The target is the bacterial molybdopterin synthase sulfur carrier subunit.

Target sequence: MLNSSVLSKTAIDHDSKQLSPTIEIKIECFGAIERLLPSDLSLQTKSGMTISDILDDLICRYPKAESLLDRCACAIGEDIIPRQTLLESDSTVVLLSPVAGG

Starting nanobody, numbered sequentially: QVQLQESGGGLVQAGGSLRLSCTTSGFTRSLRVSSWFRQAPGEEREFVGAISRSGGVTDYADSVKGRFTISRDNAKNTFYLQMNSLKTEDTAVYYCAKGTSLYYWDREEEYDYWGQGTQVTVSS

Predicted complex (target, then binder):
Amino acid sequence: MLNSSVLSKTAIDHDSKQLSPTIEIKIECFGAIERLLPSDLSLQTKSGMTISDILDDLICRYPKAESLLDRCACAIGEDIIPRQTLLESDSTVVLLSPVAGG
Amino acid sequence: QVQLQESGGGLVQAGGSLRLSCTTSGFTRSLRVSSWFRQAPGEEREFVGAISRSGGVTDYADSVKGRFTISRDNAKNTFYLQMNSLKTEDTAVYYCAKGTSLYYWDREEEYDYWGQGTQVTVSS
């Protein structure tokens, strides 16, 4: 049996080779939501999942953030973007709390 | 509580087609992936394919690519497995499943809810 705590890399790196590619999403938070989520948050997802899918995952991981995550604006670069937006490449998604100055 | 129910299994000749359905009831907000698995007698359960909640992402096991298609109908809370060009080695119990994973769709442990299974038998 392979030791999962050792960085042998075989068990860790064998996922998804027959499946759709994955991308890395970094989350940056501004406003009240900063206190409810980690400051250096990132996650992996399959290419083509939506912002809504990412936010629902965050709500499952950080239930106390649900109200703010349900209400925050989302941005990539300079653009506010809809939650149904597909994420097709590595991206930084900015979450702006509904409190002014976000 | 989330409940899943498969239907549409049965006996079909090799080269034929069959469509399975999985109807979901209950609250599903966090369920981002819908999947089919199958288990032949004496074998481990294996991944068949999966579809994202939006329908924009699909994945399939190599053994079924080009022959099987997963689709969904949001209005009916149902997703489907269309199986074409069936082979005797496709004979198995087919299970639908739903889970939360953004990434590891071919791993059984990533799925929180499972149907009871429906038998598909492909005769030569």
């Amino acid at each position: 049996m392979l030791n999962s705590s050792v960085l042998s890399k075989t068990a860790i790196d064998h996922d998804s080779k027959q499946l759709s590619p994955t991308i890395e999403i970094k989350i940056e938070c501004f406003g009240a939501i900063e206190r409810l989520l980690p400051s250096d948050l990132s996650l992996q997802t399959k290419s083509g999942m939506t912002i809504s899918d990412i936010l629902d995952d965050l709500i499952c991981r950080y239930p106390k953030a649900e109200s703010l995550l349900d209400r925050c604006a989302c941005a990539i670069g300079e653009d506010i973007i809809p939650r149904q937006t597909l994420l097709e490449s590595d991206s930084t998604v900015v979450l702006l709390s509904p409190v002014a100055g976000g | 509580q989330v409940q899943l129910q498969e239907s549409g299994g049965g006996l079909v000749q090799a080269g034929g087609s069959l469509r399975l359905s999985c109807t979901t009831s209950g609250f599903t907000r966090s369920l981002r992936v819908s999947s089919w698995f199958r288990q032949a007698p004496g074998e481990e359960r294996e991944f068949v394919g999966a579809i994202s909640r939006s329908g924009g992402v699909t994945d399939y096991a190599d053994s079924v690519k080009g022959r099987f298609t997963i689709s969904r109908d949001n209005a009916k809370n149902t997703f489907y497995l269309q199986m074409n060009s069936l082979k005797t080695e496709d004979t198995a119990v087919y299970y639908c499943a739903k889970g939360t994973s953004l990434y590891y769709w071919d791993r059984e442990e990533e799925y929180d809810y499972w149907g009871q299974g429906t038998q598909v038998t492909v005769s030569s």

Every structure and every change in binding described here comes from computation, not from measurement.

## Mutant 1: leucine 102 to asparagine

In the starting design, our first baseline, Leu102 of CDR3 rests against target Thr45, Asp53, Ile54 and Asp57, while its backbone hydrogen-bonds to Thr45 and Lys46. Replacing it with asparagine is predicted to render the binder far less potent. No reliable bound structure emerges, so we can only infer that a polar amide suits this site poorly.

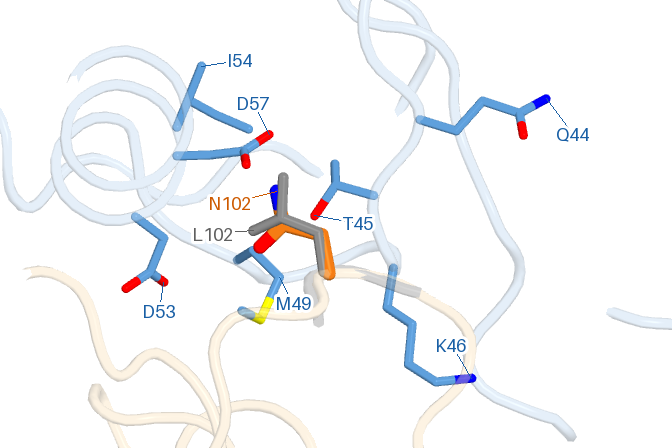
Leucine 102 (gray) to asparagine (orange), with target residues including Thr45, Ile54 and Asp57 in blue. Dashes in these pictures mark polar contacts in a single prediction; the discussion ignores those that don't recur across predictions.

## Mutant 2: leucine 102 to arginine

If the binder is given arginine in place of that same leucine, it is expected to bind far worse. Its placement on the target is again uncertain. A long, charged side chain probably cannot reproduce leucine's fit, even with target aspartates nearby.

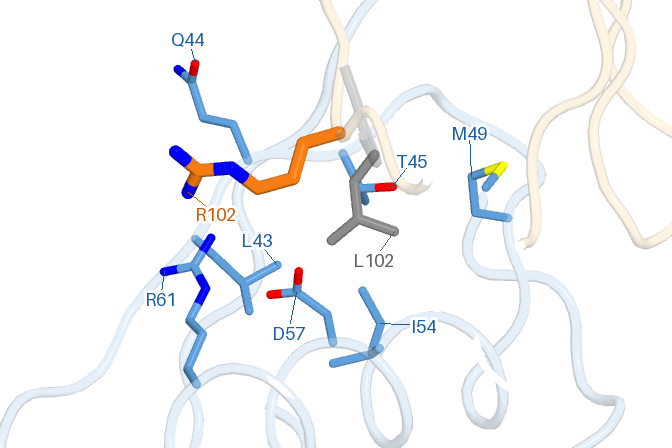
Leucine 102 to arginine, overlaid on the baseline pose near target Thr45, Ile54 and Asp57.

## Mutant 3: aspartate 59 to asparagine

Asp59 in CDR2 touches target Leu19 and Ser20, hydrogen-bonds to the side chain and backbone of Ser20, and forms a salt bridge with Lys46. Upon its replacement with asparagine, the complex is predicted to form less readily. The binder shifts, and Asn59 finds no lasting partner. Since the two side chains are nearly the same shape, the lost charge is the likely cause.

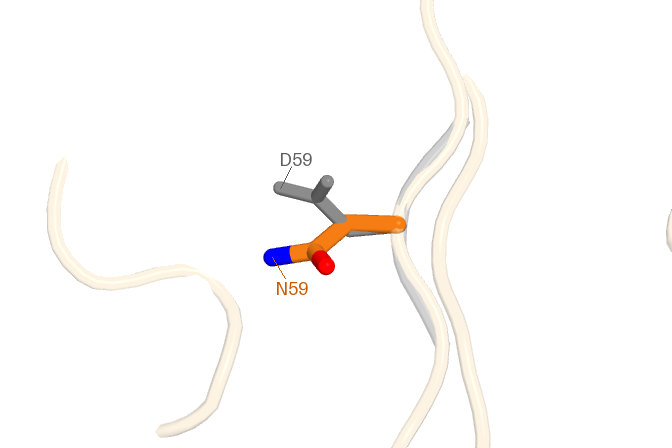
Aspartate 59 to asparagine, with the baseline overlaid on the new pose and no target residue near enough to draw.

## Mutant 4: arginine 53 to serine

Arg53 in CDR2 forms salt bridges with Asp53 and Asp56 on a target helix. Serine here may lower the binder's predicted potency. It hydrogen-bonds to both aspartates, but a neutral hydroxyl is probably a weak substitute for a positive charge. Binder Arg29 also loses its salt bridge to target Asp56.

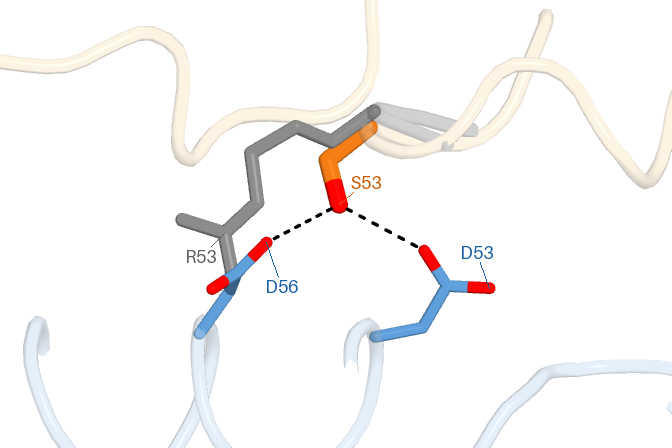
Arginine 53 to serine beside target Asp53 and Asp56, with the baseline overlaid on the new pose.

## Mutant 5: serine 54 to glutamate

Ser54 in CDR2 only grazes target Thr50. Given glutamate here, the binder is expected to bind about as well as before. Glu54 merely brushes target Thr50 and Gln84, which suggests a peripheral position. The baseline stays unchanged.

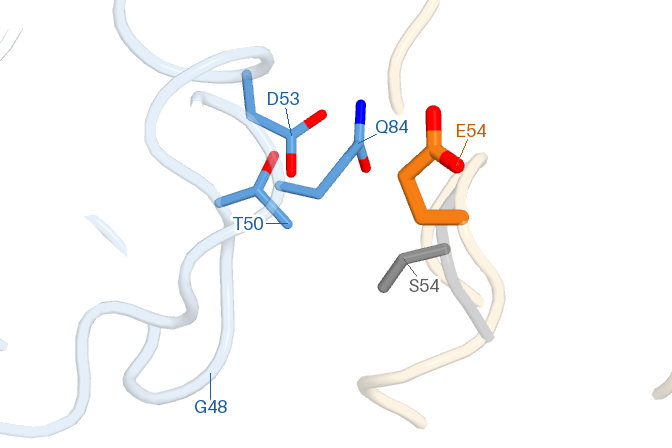
Serine 54 to glutamate near target Thr50 and Gln84.

## Mutant 6: leucine 102 to serine

We return to binder Leu102, which lies between the target strand carrying Thr45 and the helix carrying Ile54. Upon replacement with serine, the complex is predicted to form far less readily. There is no dependable structure to inspect, but a small polar residue would presumably leave leucine's space unfilled.

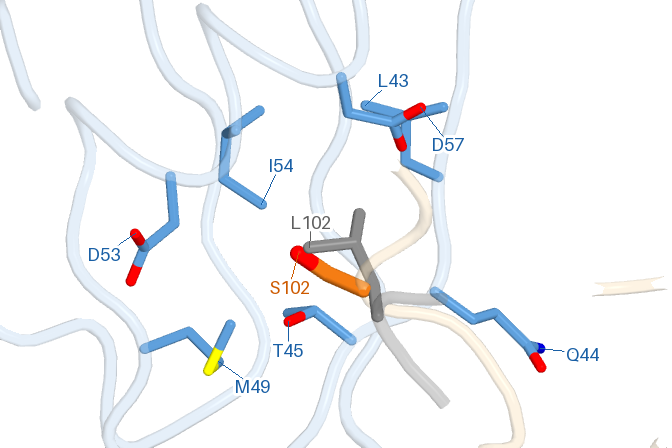
Leucine 102 to serine among target Thr45, Asp53, Ile54 and Asp57.

## Mutant 7: arginine 32 to leucine

Arg32 in CDR1 lies against target Asp53 and Asp57 and forms a salt bridge with the latter. Replacing it with leucine is predicted to make the binder more potent, and this mutant becomes the baseline.

Leu32 retains only the contact with target Asp53, and binder Tyr103 loses a backbone hydrogen bond to target Lys46. However, binder Arg53 now presses against target Asp53 and hydrogen-bonds to the side chain and backbone of target Ser52. Removing one of two arginines near the same aspartate may let the other settle better.

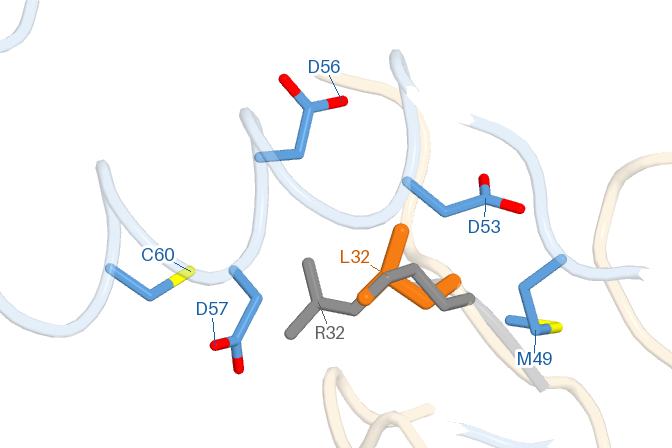
Arginine 32 to leucine facing target Asp53, Asp56 and Asp57.

## Mutant 8: aspartate 59 to methionine

Binder Asp59 still engages target Leu19, Ser20 and Lys46. If it becomes methionine, the binder is expected to bind worse than the new baseline. Met59 makes only glancing contact with Lys46. A thioether cannot stand in for the carboxylate's hydrogen bonds and salt bridge, which probably explains the loss.

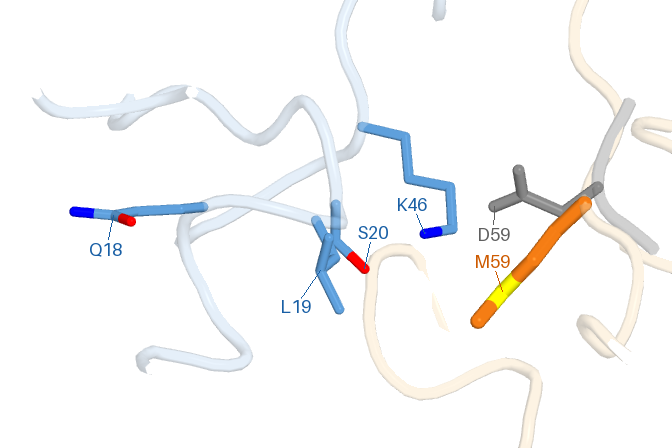
Aspartate 59 to methionine near target Leu19, Ser20 and Lys46.

## Mutant 9: arginine 53 to lysine

Binder Arg53 now links target Ser52, Asp53 and Asp56. Upon replacement with lysine, the modelled complex forms less readily. Only the salt bridge to Asp56 survives. Charge alone seems insufficient: arginine's broad guanidinium group can reach several partners at once, where lysine's single amine reaches fewer.

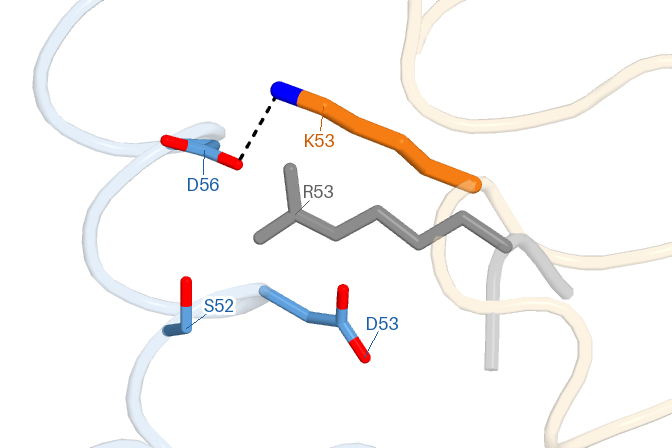
Arginine 53 to lysine beside target Ser52, Asp53 and Asp56.

## Mutant 10: arginine 53 to histidine

Exchanging the same arginine, with its three target partners, for histidine is predicted to render the binder far less potent. His53 holds no stable contact with the target. Its ring is shorter and mostly uncharged at neutral pH, so it likely lacks both the reach and the charge for this acidic patch.

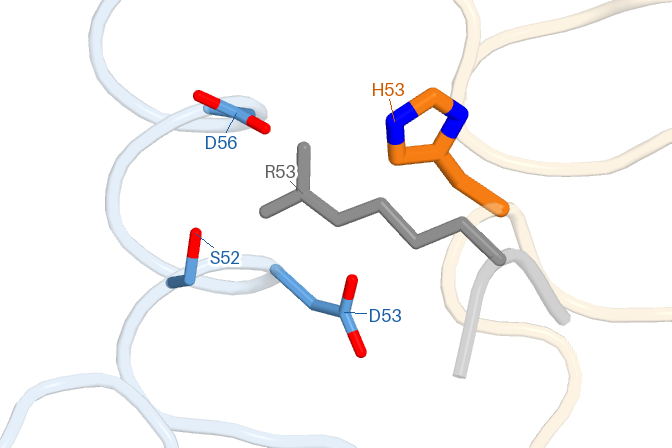
Arginine 53 to histidine beside target Ser52, Asp53 and Asp56.

## Mutant 11: aspartate 59 to phenylalanine

If the binder is given phenylalanine in place of Asp59, the partner of target Ser20 and Lys46, it is expected to bind worse. The ring leans on Lys46, but the salt bridge and the hydrogen bonds to Ser20 are gone. Nonpolar contact apparently does not make up for them.

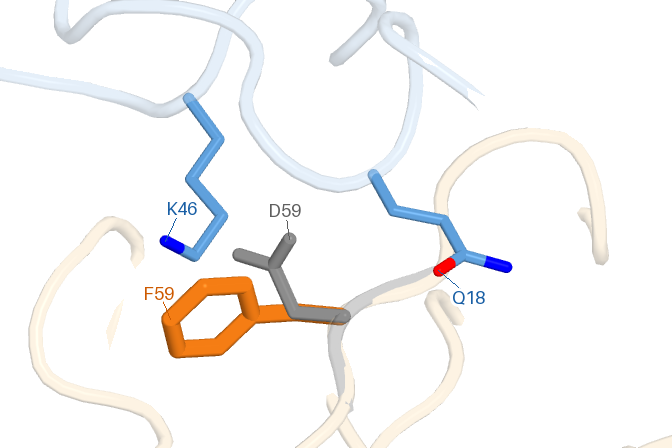
Aspartate 59 to phenylalanine near target Gln18 and Lys46, with the baseline overlaid on the new pose.

## Mutant 12: tyrosine 103 to valine

Tyr103 in CDR3 lies across the target's strand residues Thr22, Gln44 and Thr45. Upon replacement with valine, the complex is predicted to form more readily, so Val103 joins Leu32 in the baseline.

Valine touches the same three residues, and the contacts therefore do not explain the gain. One possibility is that a compact, branched side chain covers this surface with less freedom of movement to give up.

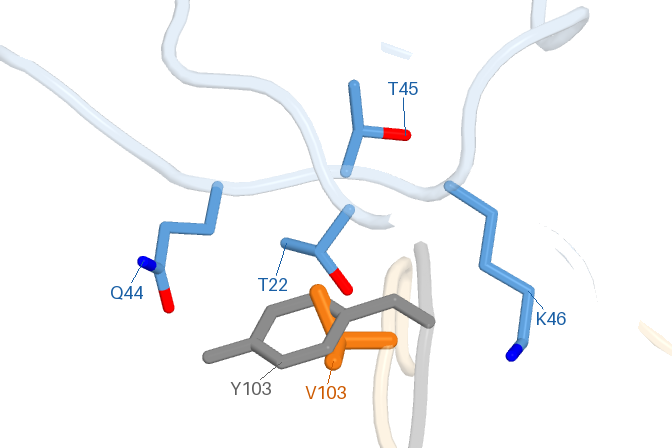
Tyrosine 103 to valine against target Thr22, Gln44 and Thr45.

## Mutant 13: arginine 53 to glutamine

In this baseline, binder Arg53 keeps its hydrogen bonds to target Ser52 and its salt bridges to Asp53 and Asp56. Glutamine here may reduce predicted potency. Gln53 makes no persistent contact, and binder Leu102 loses touch with target Ile54. Polarity without arginine's length and charge again appears inadequate.

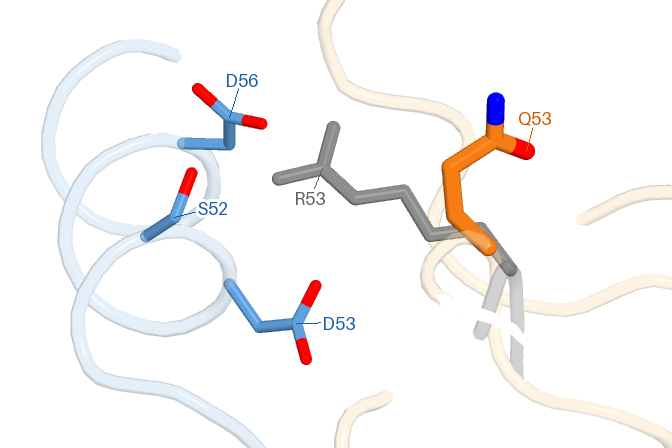
Arginine 53 to glutamine beside target Ser52, Asp53 and Asp56.

## Mutant 14: serine 52 to threonine

The binder's own Ser52, in CDR2, sits against target Met49. Given threonine here, the binder is expected to bind far worse. Thr52 still touches Met49, but its neighbour Arg53 loses both hydrogen bonds to target Ser52, and binder Leu32 moves from target Asp53 to Asp56. The extra methyl group may crowd a tight spot and displace the residues around it.

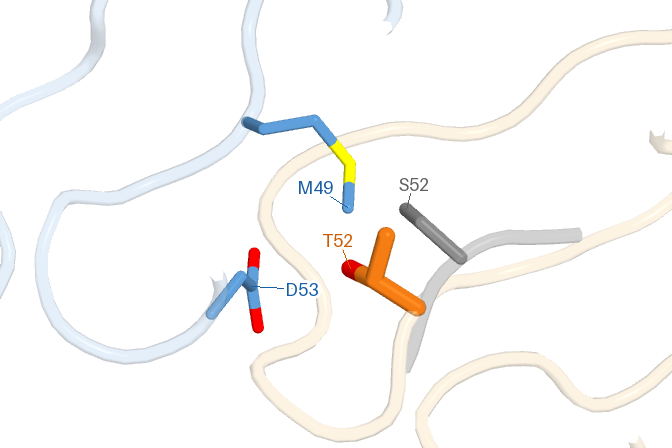
Serine 52 to threonine near target Met49 and Asp53.

## Mutant 15: leucine 102 to asparagine on the current baseline

With Leu32 and Val103 in place, binder Leu102 still contacts target Thr45, Asp53, Ile54 and Asp57. Upon replacement with asparagine, the modelled complex forms far less readily.

This time we can read the contacts. Asn102 keeps the backbone hydrogen bond with target Lys46, touches Thr45 and Met49, and hydrogen-bonds to the backbone of Asp53, but it leaves Ile54 and Asp57. Binder Arg53 also loses its bonds to target Ser52. The new polar contact seems a poor trade for leucine's hydrophobic fit.

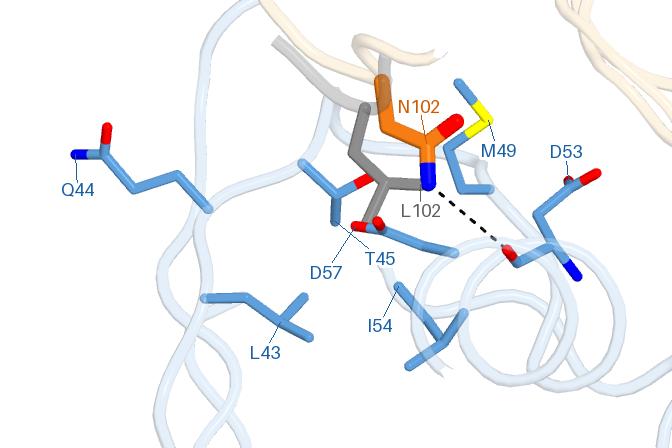
Leucine 102 to asparagine among target Thr45, Met49, Asp53 and Ile54.

## Mutant 16: leucine 102 to methionine

Putting methionine in place of the same leucine, between target strand and helix, is predicted to render the binder less potent. Met102 preserves every contact except that with target Asp53. The penalty is smaller than for the polar replacements, suggesting that hydrophobicity meets part of the site's need and leucine's branched shape meets the rest.

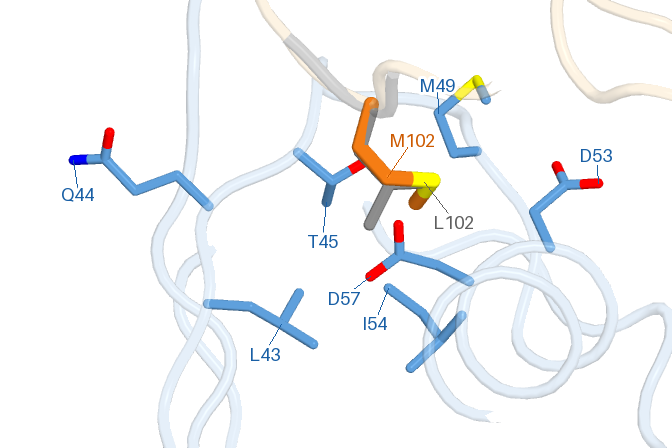
Leucine 102 to methionine among target Thr45, Asp53, Ile54 and Asp57.

## Mutant 17: valine 57 to alanine

Val57 in CDR2 touches target Lys46, Gly48 and Met49. If the binder is given alanine here, it is expected to bind better, and the replacement is kept. Ala57 touches only Gly48, while binder Arg29 gains close contact with target Asp56 and Ile59. A smaller side chain against this target loop may let the binder seat more comfortably elsewhere.

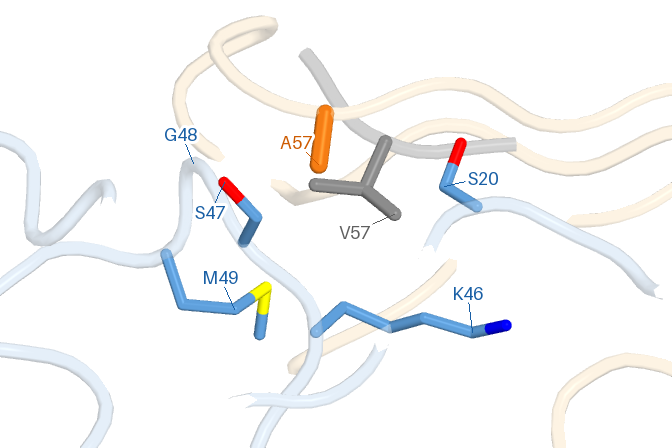
Valine 57 to alanine near target Lys46, Gly48 and Met49.

## The final design and what the target favors

The best design of the series combines arginine 32 to leucine, tyrosine 103 to valine and valine 57 to alanine. It is predicted to bind far better than the starting nanobody, and its interface is modelled with confidence.

Final sequence: QVQLQESGGGLVQAGGSLRLSCTTSGFTRSLLVSSWFRQAPGEEREFVGAISRSGGATDYADSVKGRFTISRDNAKNTFYLQMNSLKTEDTAVYYCAKGTSLVYWDREEEYDYWGQGTQVTVSS

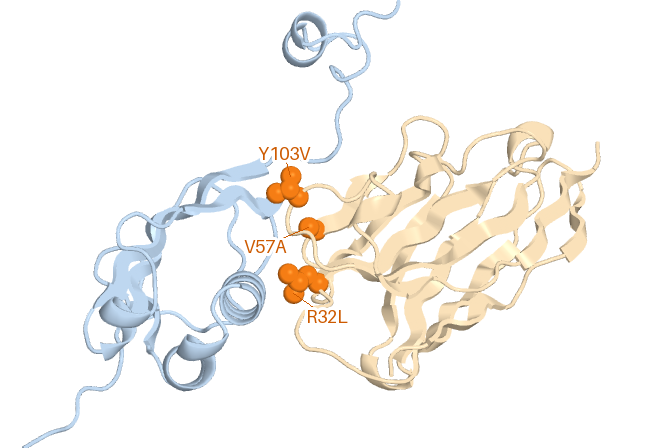
The final complex, with the target in pale blue, the binder in pale orange, and binder Leu32, Ala57 and Val103 as orange spheres.

The predictions favor three anchors on the binder. Position 102 needs a hydrophobic side chain, with leucine the best of those tried, to fit between target Thr45 and the helix bearing Ile54. Position 53 needs arginine to span target Ser52, Asp53 and Asp56, a role even lysine cannot fill. Position 59 needs aspartate to join target Ser20 and Lys46. Binder Arg29, which pairs with target Asp56, Glu66 and Asp70, and Trp105, which covers target Lys46 and Met49, also belong to the modelled interface, though neither is varied here.

Around these anchors, the predictions favor modest side chains: leucine at 32, serine at 52, alanine at 57 and valine at 103. Position 54 accepts either serine or glutamate. They disfavor polar or charged residues at 102, neutral residues at 59, shorter substitutes for arginine at 53, and even the small added bulk of threonine at 52.